# Designing a minibinder against an alphaproteobacterial DNA repair protein

The target is a DNA repair protein from Alphaproteobacteria, or possibly one domain of it.

Target sequence: MLTQIRSLPREPVMTQEQRTSAMIAYLRSVVLAPPATHERGHAIFVDANSAWLGDTPFGLGSMSALSGRMRALLGEALRHDAVGIILAHSHPSGQCRPSACDIAATRRLSEVARALDIALIDHLIFTAKAVYSMRAGGLL

Starting binder sequence: SAEEDLGPVPVWYPDPDGEILEVDIPLKGLTDEEIDEIFRELDEIYEEYLRTGSREDFERAVERLNEKYEEIARRR

The predicted pose of the binder on its target:
């Protein structure tokens, strides 16, 4: 609801750049919410036009804990009829580089999601100041 | 080599104007400790940008940062 685009006669259509910036601002607000001492994860579900269908936190902890939550996350994506997922999580340490565990868990989720015709569009890692995109970094 | 063409890694910083600053940083040929230092220095450059509002100064500081670490990597 917070960042969903509603169809209203007077609301402007957002550009792609505006959508990306709004998505990053929203994801930052949820994964860095106080207390910022824990890794927080969040997922956004989208349709074929990148319209937001819904979003969900996927719990506290690193992406290495994602394998225990993958079934629930993919179940939620299917309930939304999503064709795409955008993941985010925080690194309280201040380093936005993904760990080896982050990379492995992300790639495993991508493989399972694709078998359900769901694309893992990106995985964004947030610190207090910076964002790292695994897609832009060539890890996906 | 193809690694040099793919070496810079983009990092994103929110811009107060609602856009995103994308910064490419070199990682090839550097130790993990040097990479950690790049991210720390980059955060400082971004904090200075937030104080000054000068995108030109931000871009120049990033270029100097990248030149510094590219030289360090070359010496190996």
């Amino acid at each position: 609801m917070l960042t969903q685009i509603r169809s209203l006669p007077r609301e402007p259509v957002m550009t792609q750049e505006q959508r990306t910036s709004a998505m990053i601002a929203y994801l930052r607000s949820v994964v860095l919410a106080p207390p910022a001492t824990h890794e927080r994860g969040h997922a956004i579900f989208v349709d074929a036009n990148s319209a937001w269908l819904g979003d969900t936190p996927f719990g506290l902890g690193s992406m290495s804990a994602l394998s225990g939550r993958m079934r629930a996350l993919l179940g939620e994506a299917l309930r939304h009829d999503a064709v795409g997922i955008i993941l985010a999580h925080s690194h309280p340490s201040g380093q936005c580089r993904p760990s080896a565990c982050d990379i492995a868990a992300t790639r495993r989720l991508s493989e399972v999601a694709r078998a359900l015709d769901i694309a893992l569009i990106d995985h964004l890692i947030f610190t207090a100041k910076a964002v790292y995109s695994m897609r832009a970094g060539g890890l996906l | 080599s193809a690694e040099e063409d793919l070496g810079p890694v983009p990092v994103w910083y929110p811009d107060p104007d609602g856009e995103i600053l994308e910064v490419d940083i070199p990682l090839k040929g550097l130790t993990d400790e040097e990479i950690d230092e790049i991210f720390r220095e980059l955060d400082e450059i971004y904090e200075e940008y937030l104080r000054t509002g000068s995108r030109e100064d931000f871009e120049r500081a990033v270029e100097r940062l990248n030149e510094k670490y590219e030289e360090i990597a070359r010496r190996r």

All structures and binding effects here come from computation, not from experiment.

## Candidate 1

Problem: What happens with phenylalanine in place of Val11, in the binder's first strand?

Solution: The candidate is predicted to bind much worse. Val11 only grazes the target's Cys96, Ala130 and Val131, and with phenylalanine no reliable binding arrangement emerges. The ring may be too bulky here. The starting design remains the incumbent, the best so far.

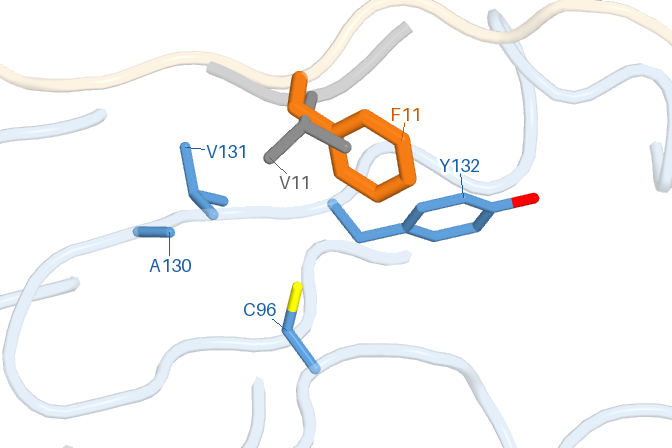
Phenylalanine in place of Val11 near the target's Cys96, Ala130, Val131 and Tyr132, with the old side chain gray, the new one orange and target residues blue. Dashes in these pictures mark polar contacts in a single prediction; the text counts only contacts that most of the models share.

## Candidate 2

Problem: How does tyrosine in place of Glu47, in the binder's first helix, fare?

Solution: Predicted binding is far worse. Glu47 rests against the target's Lys129 and forms a salt bridge with it. Neutral tyrosine cannot supply that charge pairing, which may explain why the complex becomes uncertain.

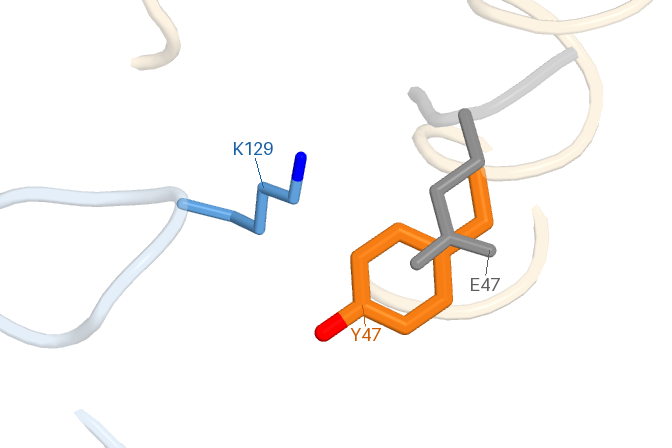
Tyrosine in place of Glu47, beside the target's Lys129.

## Candidate 3

Problem: What follows from tryptophan in place of Asp32, in the same binder helix?

Solution: This candidate is also expected to bind much worse. Asp32 makes a salt bridge with the target's Arg97, whereas the mutant cannot be placed with confidence. Trading a small acid for a large, uncharged ring probably costs an electrostatic anchor.

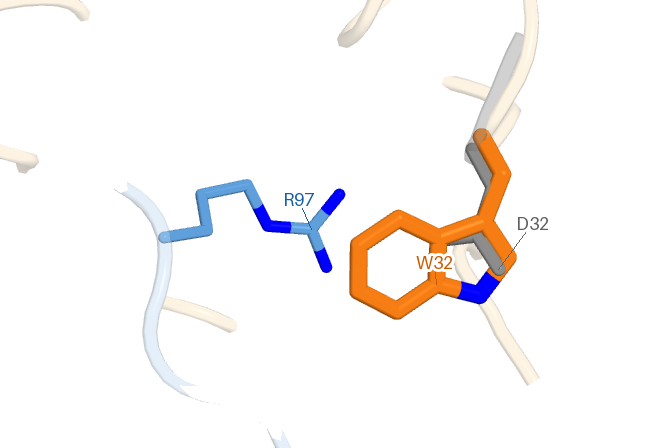
Tryptophan in place of Asp32 near the target's Arg97, with the candidate overlaid on the earlier pose.

## Candidate 4

Problem: What about alanine in place of Ile20, in the binder's second strand, with asparagine in place of Asp43, in its first helix?

Solution: The pair is predicted to bind far worse. Ile20 lies against the target's Thr20 and Ser21, and Asp43 against its Lys129. Alanine removes hydrophobic surface and asparagine removes a charge, so either could account for the unsettled complex.

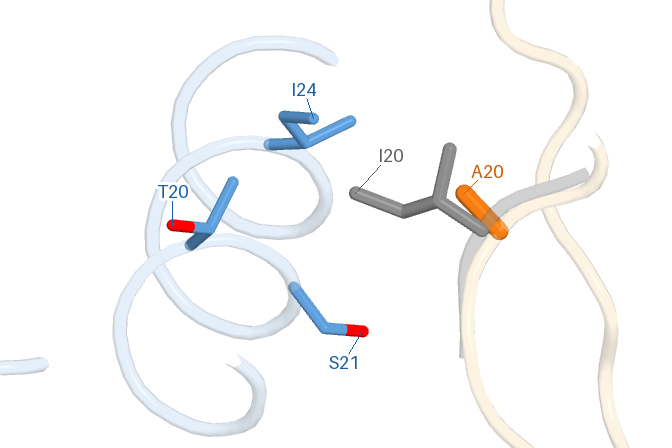
Alanine in place of Ile20 near the target's Thr20, Ser21 and Ile24, overlaid on the earlier pose.

## Candidate 5

Problem: What does serine in place of the binder's Asp43 do on its own?

Solution: Modelled binding is much worse, with no dependable fit. Serine is shorter than aspartate and neutral, so it is presumably a poorer neighbor for the target's positively charged Lys129.

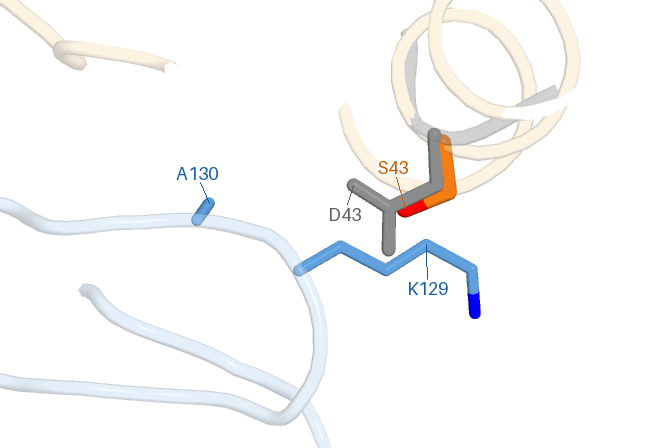
Serine in place of Asp43 near the target's Lys129 and Ala130, overlaid on the earlier pose.

## Candidate 6

Problem: How do threonine in place of Val11 and proline in place of Glu19, one in each of the binder's first two strands, work out?

Solution: The candidate is predicted to bind worse, and its placement is doubtful. Threonine keeps valine's shape but brings a hydroxyl toward the target's Cys96, Ala130 and Val131. Proline removes a like-charge pairing with the target's Glu17, yet often disrupts strands. Their effects cannot be separated.

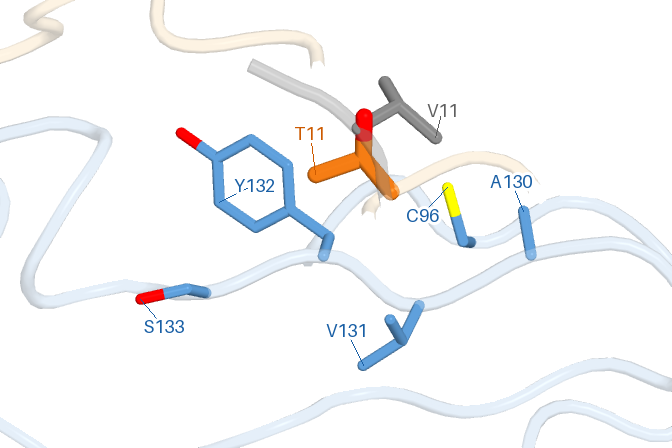
Threonine in place of Val11, near the target's Cys96 and Ala130 through Ser133.

## Candidate 7

Problem: What comes of tyrosine in place of Trp12, in the binder's first strand?

Solution: Binding is expected to be far worse. Trp12 nestles against the target's Ile24, Leu124, Val131 and Ser133, and its backbone hydrogen-bonds to that of Val131. Tyrosine yields no convincing complex, perhaps because its smaller ring covers this largely hydrophobic patch less well.

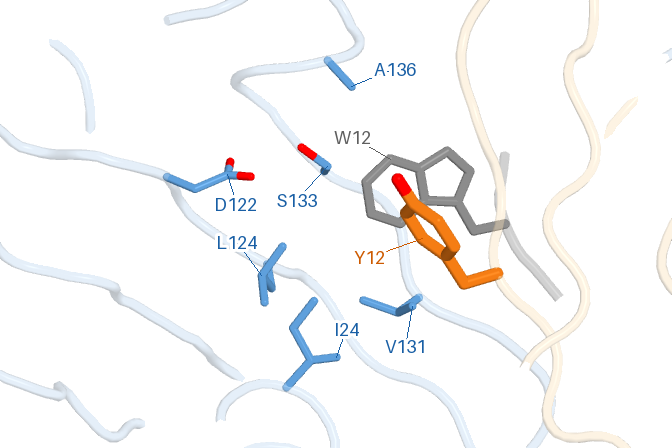
Tyrosine in place of Trp12, with target residues including Ile24, Leu124, Val131 and Ser133.

## Candidate 8

Problem: What if the binder has alanine in place of Pro10, in its first strand, along with serine in place of Asp43?

Solution: It is predicted to bind worse. Pro10 touches the target's Ala136 and Asp43 its Lys129, but neither replacement can be positioned reliably. Serine alone already fares poorly, so this says little against alanine.

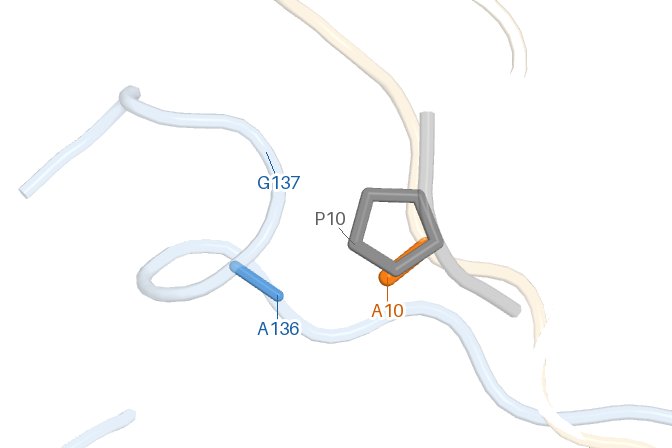
Alanine in place of Pro10, near the target's Ala136 and Gly137.

## Candidate 9

Problem: What is the effect of threonine in place of Pro8, in the binder's first strand?

Solution: This candidate is predicted to bind better and becomes the incumbent. Neither residue touches the target consistently, so contacts do not explain the gain. Threonine may simply suit a strand better than proline does.

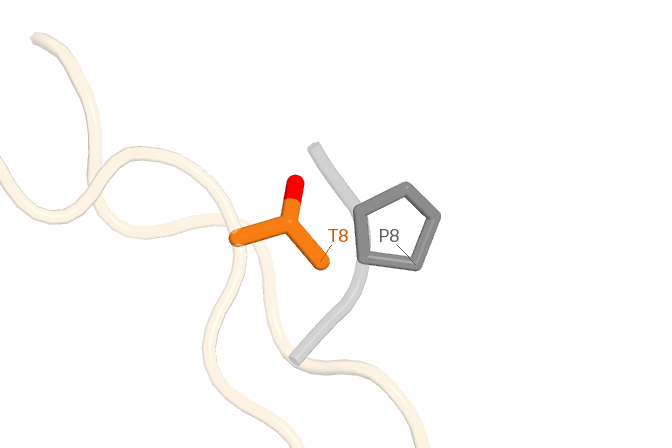
Threonine in place of Pro8, with no target residue near enough to draw.

## Candidate 10

Problem: With Thr8 kept, how does the binder respond to phenylalanine in place of Tyr13, in its first strand, and glutamate in place of Asp43?

Solution: Predicted binding is much worse than the incumbent's. Tyr13 leans on the target's Lys129 and Ala130, and Asp43 also meets that lysine. Dropping a hydroxyl and lengthening an acid seem mild, yet together they leave the binding mode unresolved. Either may be responsible.

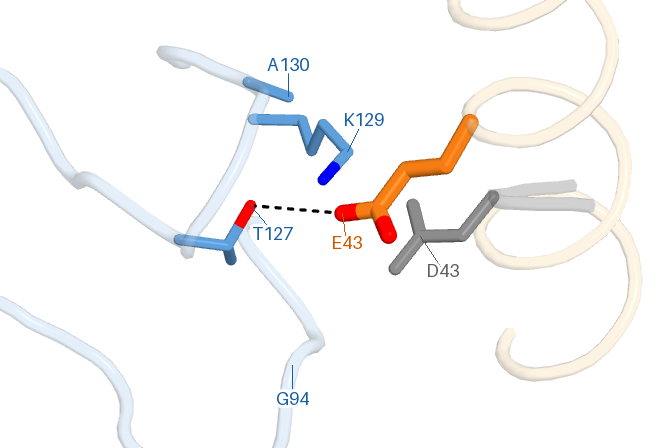
Glutamate in place of Asp43, near the target's Gly94, Thr127, Lys129 and Ala130.

## Candidate 11

Problem: How does isoleucine in place of the binder's Pro10 perform?

Solution: It is expected to bind far worse. In the incumbent, Pro10 fits against the target's Tyr132, Ala136 and Gly137, while isoleucine finds no trustworthy fit. Proline's compact ring or its constrained backbone may matter more here than hydrophobicity.

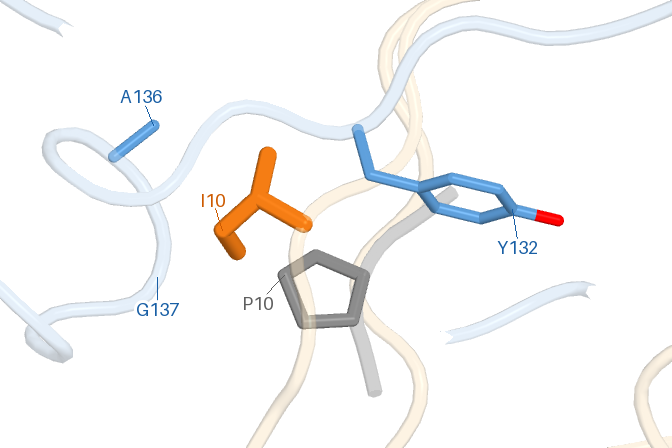
Isoleucine in place of Pro10, beside the target's Tyr132, Ala136 and Gly137.

## Candidate 12

Problem: What results from tyrosine in place of Pro10 and glutamate in place of Pro14, both in the binder's first strand?

Solution: The model predicts much worse binding, with no clear docking arrangement. Tyrosine may crowd Pro10's site by the target's Tyr132, Ala136 and Gly137. Pro14 contacts the target's Arg28, which glutamate could in principle attract, but the pairing hides each mutation's own effect.

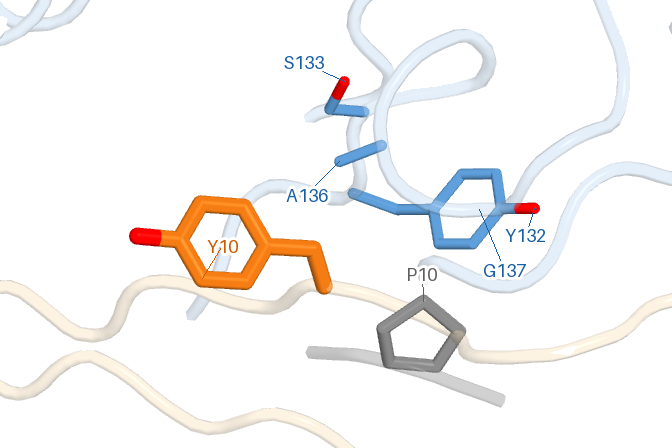
Tyrosine in place of Pro10, near the target's Tyr132, Ser133, Ala136 and Gly137.

## Candidate 13

Problem: What does lysine in place of Gly7, in the loop before the binder's first strand, bring?

Solution: The candidate is predicted to bind better and takes over as incumbent. Neither residue makes lasting target contact, but the binder shifts. Its Asp36 gains a salt bridge with the target's Arg97. Its Phe39 trades the target's Gln95 for Tyr132, and its Leu6 moves from the target's Leu139 to Gly137, which the binder's Pro10 leaves. The benefit seems indirect, perhaps from a less flexible loop.

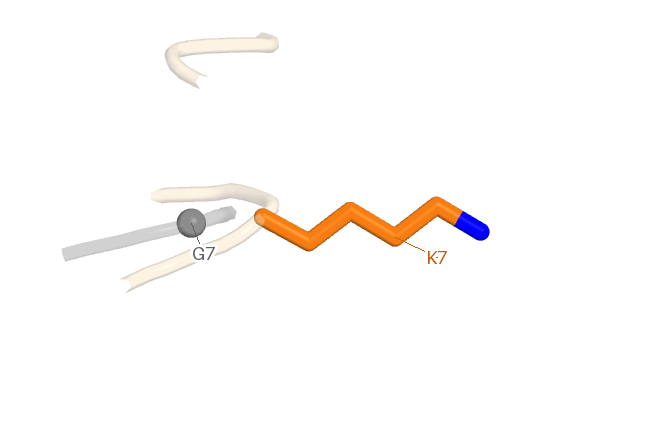
Lysine in place of Gly7, with the old binder overlaid on the new pose and no target residue close enough to draw.

## Candidate 14

Problem: With Lys7 and Thr8 retained, how does the binder fare with leucine in place of Trp12 and asparagine in place of Glu19?

Solution: Binding is predicted to be far worse, and the complex is poorly defined. Trp12 covers the target's Ile24, Val131 and Ser133, whereas Glu19 merely brushes its Ser21. Losing the large ring is the likelier cause, given the tyrosine result, though this pair cannot prove it.

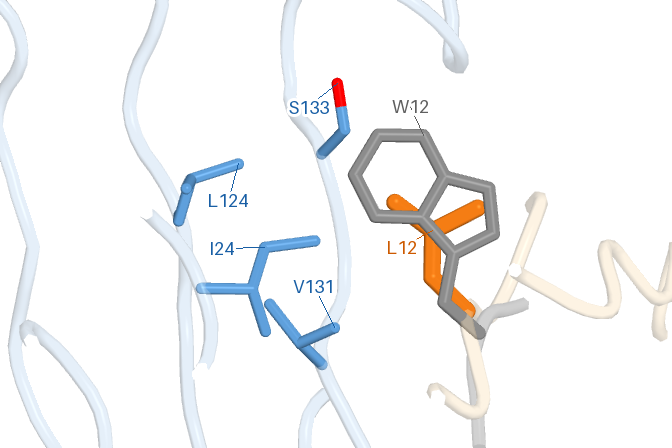
Leucine in place of Trp12, near the target's Ile24, Leu124, Val131 and Ser133.

## Candidate 15

Problem: What happens with serine in place of Glu4, in the binder's opening loop, and leucine in place of Ile20, in its second strand?

Solution: The new candidate is predicted to bind better, so both mutations enter the incumbent. Binder position 4 has no stable target contact either way. Leucine preserves isoleucine's hydrophobic contact with the target's Ile24, while the binder's Pro14 loses touch with the target's Arg28. These contacts do not explain the gain, and neither mutation can claim it alone.

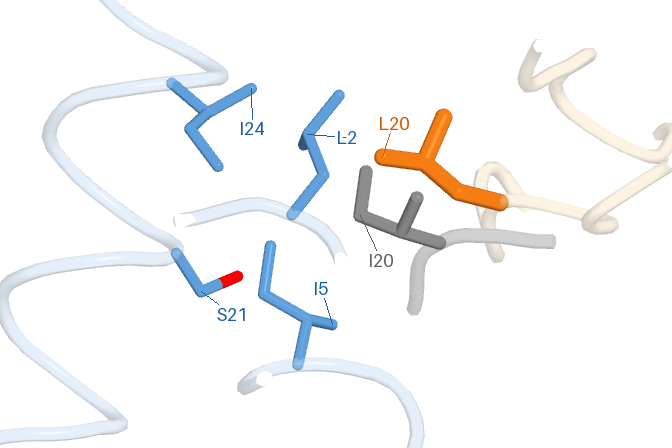
Leucine in place of Ile20, near the target's Leu2, Ile5, Ser21 and Ile24.

## Candidate 16

Problem: How do glutamate in place of Leu6, in the binder's opening loop, and arginine in place of Glu22, in its second strand, compare?

Solution: They are predicted to make binding much worse. Leu6 sits against the target's Gly137, a contact glutamate does not keep, while binder position 22 engages the target in neither form. The binder's Glu3 also loses its salt bridge to the target's Arg97 and its hydrogen bond to Tyr132, and the binder's Asp32 loses a backbone hydrogen bond with that arginine. The loop may have come loose, although Arg22 could contribute.

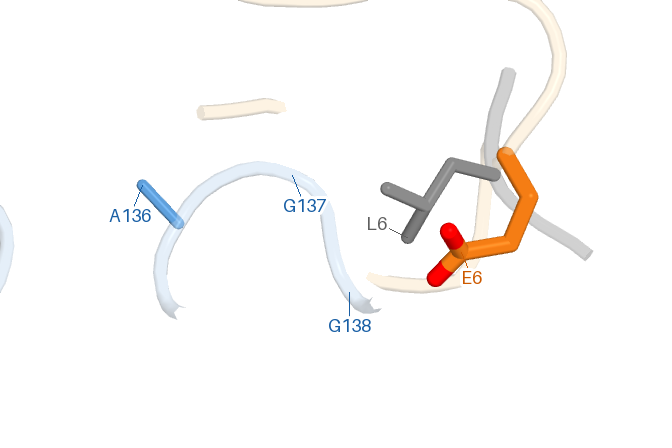
Glutamate in place of Leu6, near the target's Ala136, Gly137 and Gly138.

## What the predictions favor

The best design is candidate 15, carrying Ser4, Lys7, Thr8 and Leu20. It has a confidently modelled interface and is predicted to bind far better than the starting design.

Final binder sequence: SAESDLKTVPVWYPDPDGELLEVDIPLKGLTDEEIDEIFRELDEIYEEYLRTGSREDFERAVERLNEKYEEIARRR

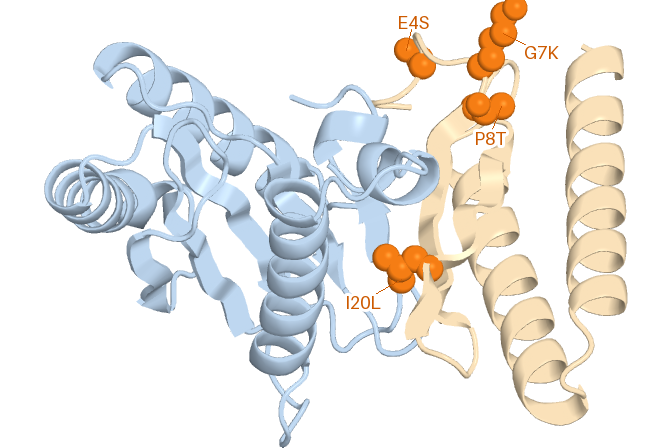
The whole final complex, with the target pale blue, the binder pale orange and side chains that differ from the start as orange spheres.

The predictions favor binder acids facing the target's basic residues: Glu3, Asp32 and Asp36 at Arg97, and Asp43 and Glu47 at Lys129. The binder's Ile35 and Phe39 add packing against that arginine, and its Tyr13 and Tyr46 against that lysine.

Along the binder's first strand, they favor Val9 against the target's Tyr132, compact Pro10 against its Ala136, a small side chain at binder position 11, and the broad ring of Trp12, whose backbone pairs with the target's Val131. On either side, the binder's hydrophobic Leu6 and Leu20 meet the target's Gly137 and Ile24.

The predictions discourage neutral replacements at binder positions 32, 43 and 47, added bulk at 10 or 11, and a smaller side chain at 12. The computed gains come from candidates that keep these anchors and alter the stretch just ahead of them, once together with a conservative swap at binder position 20.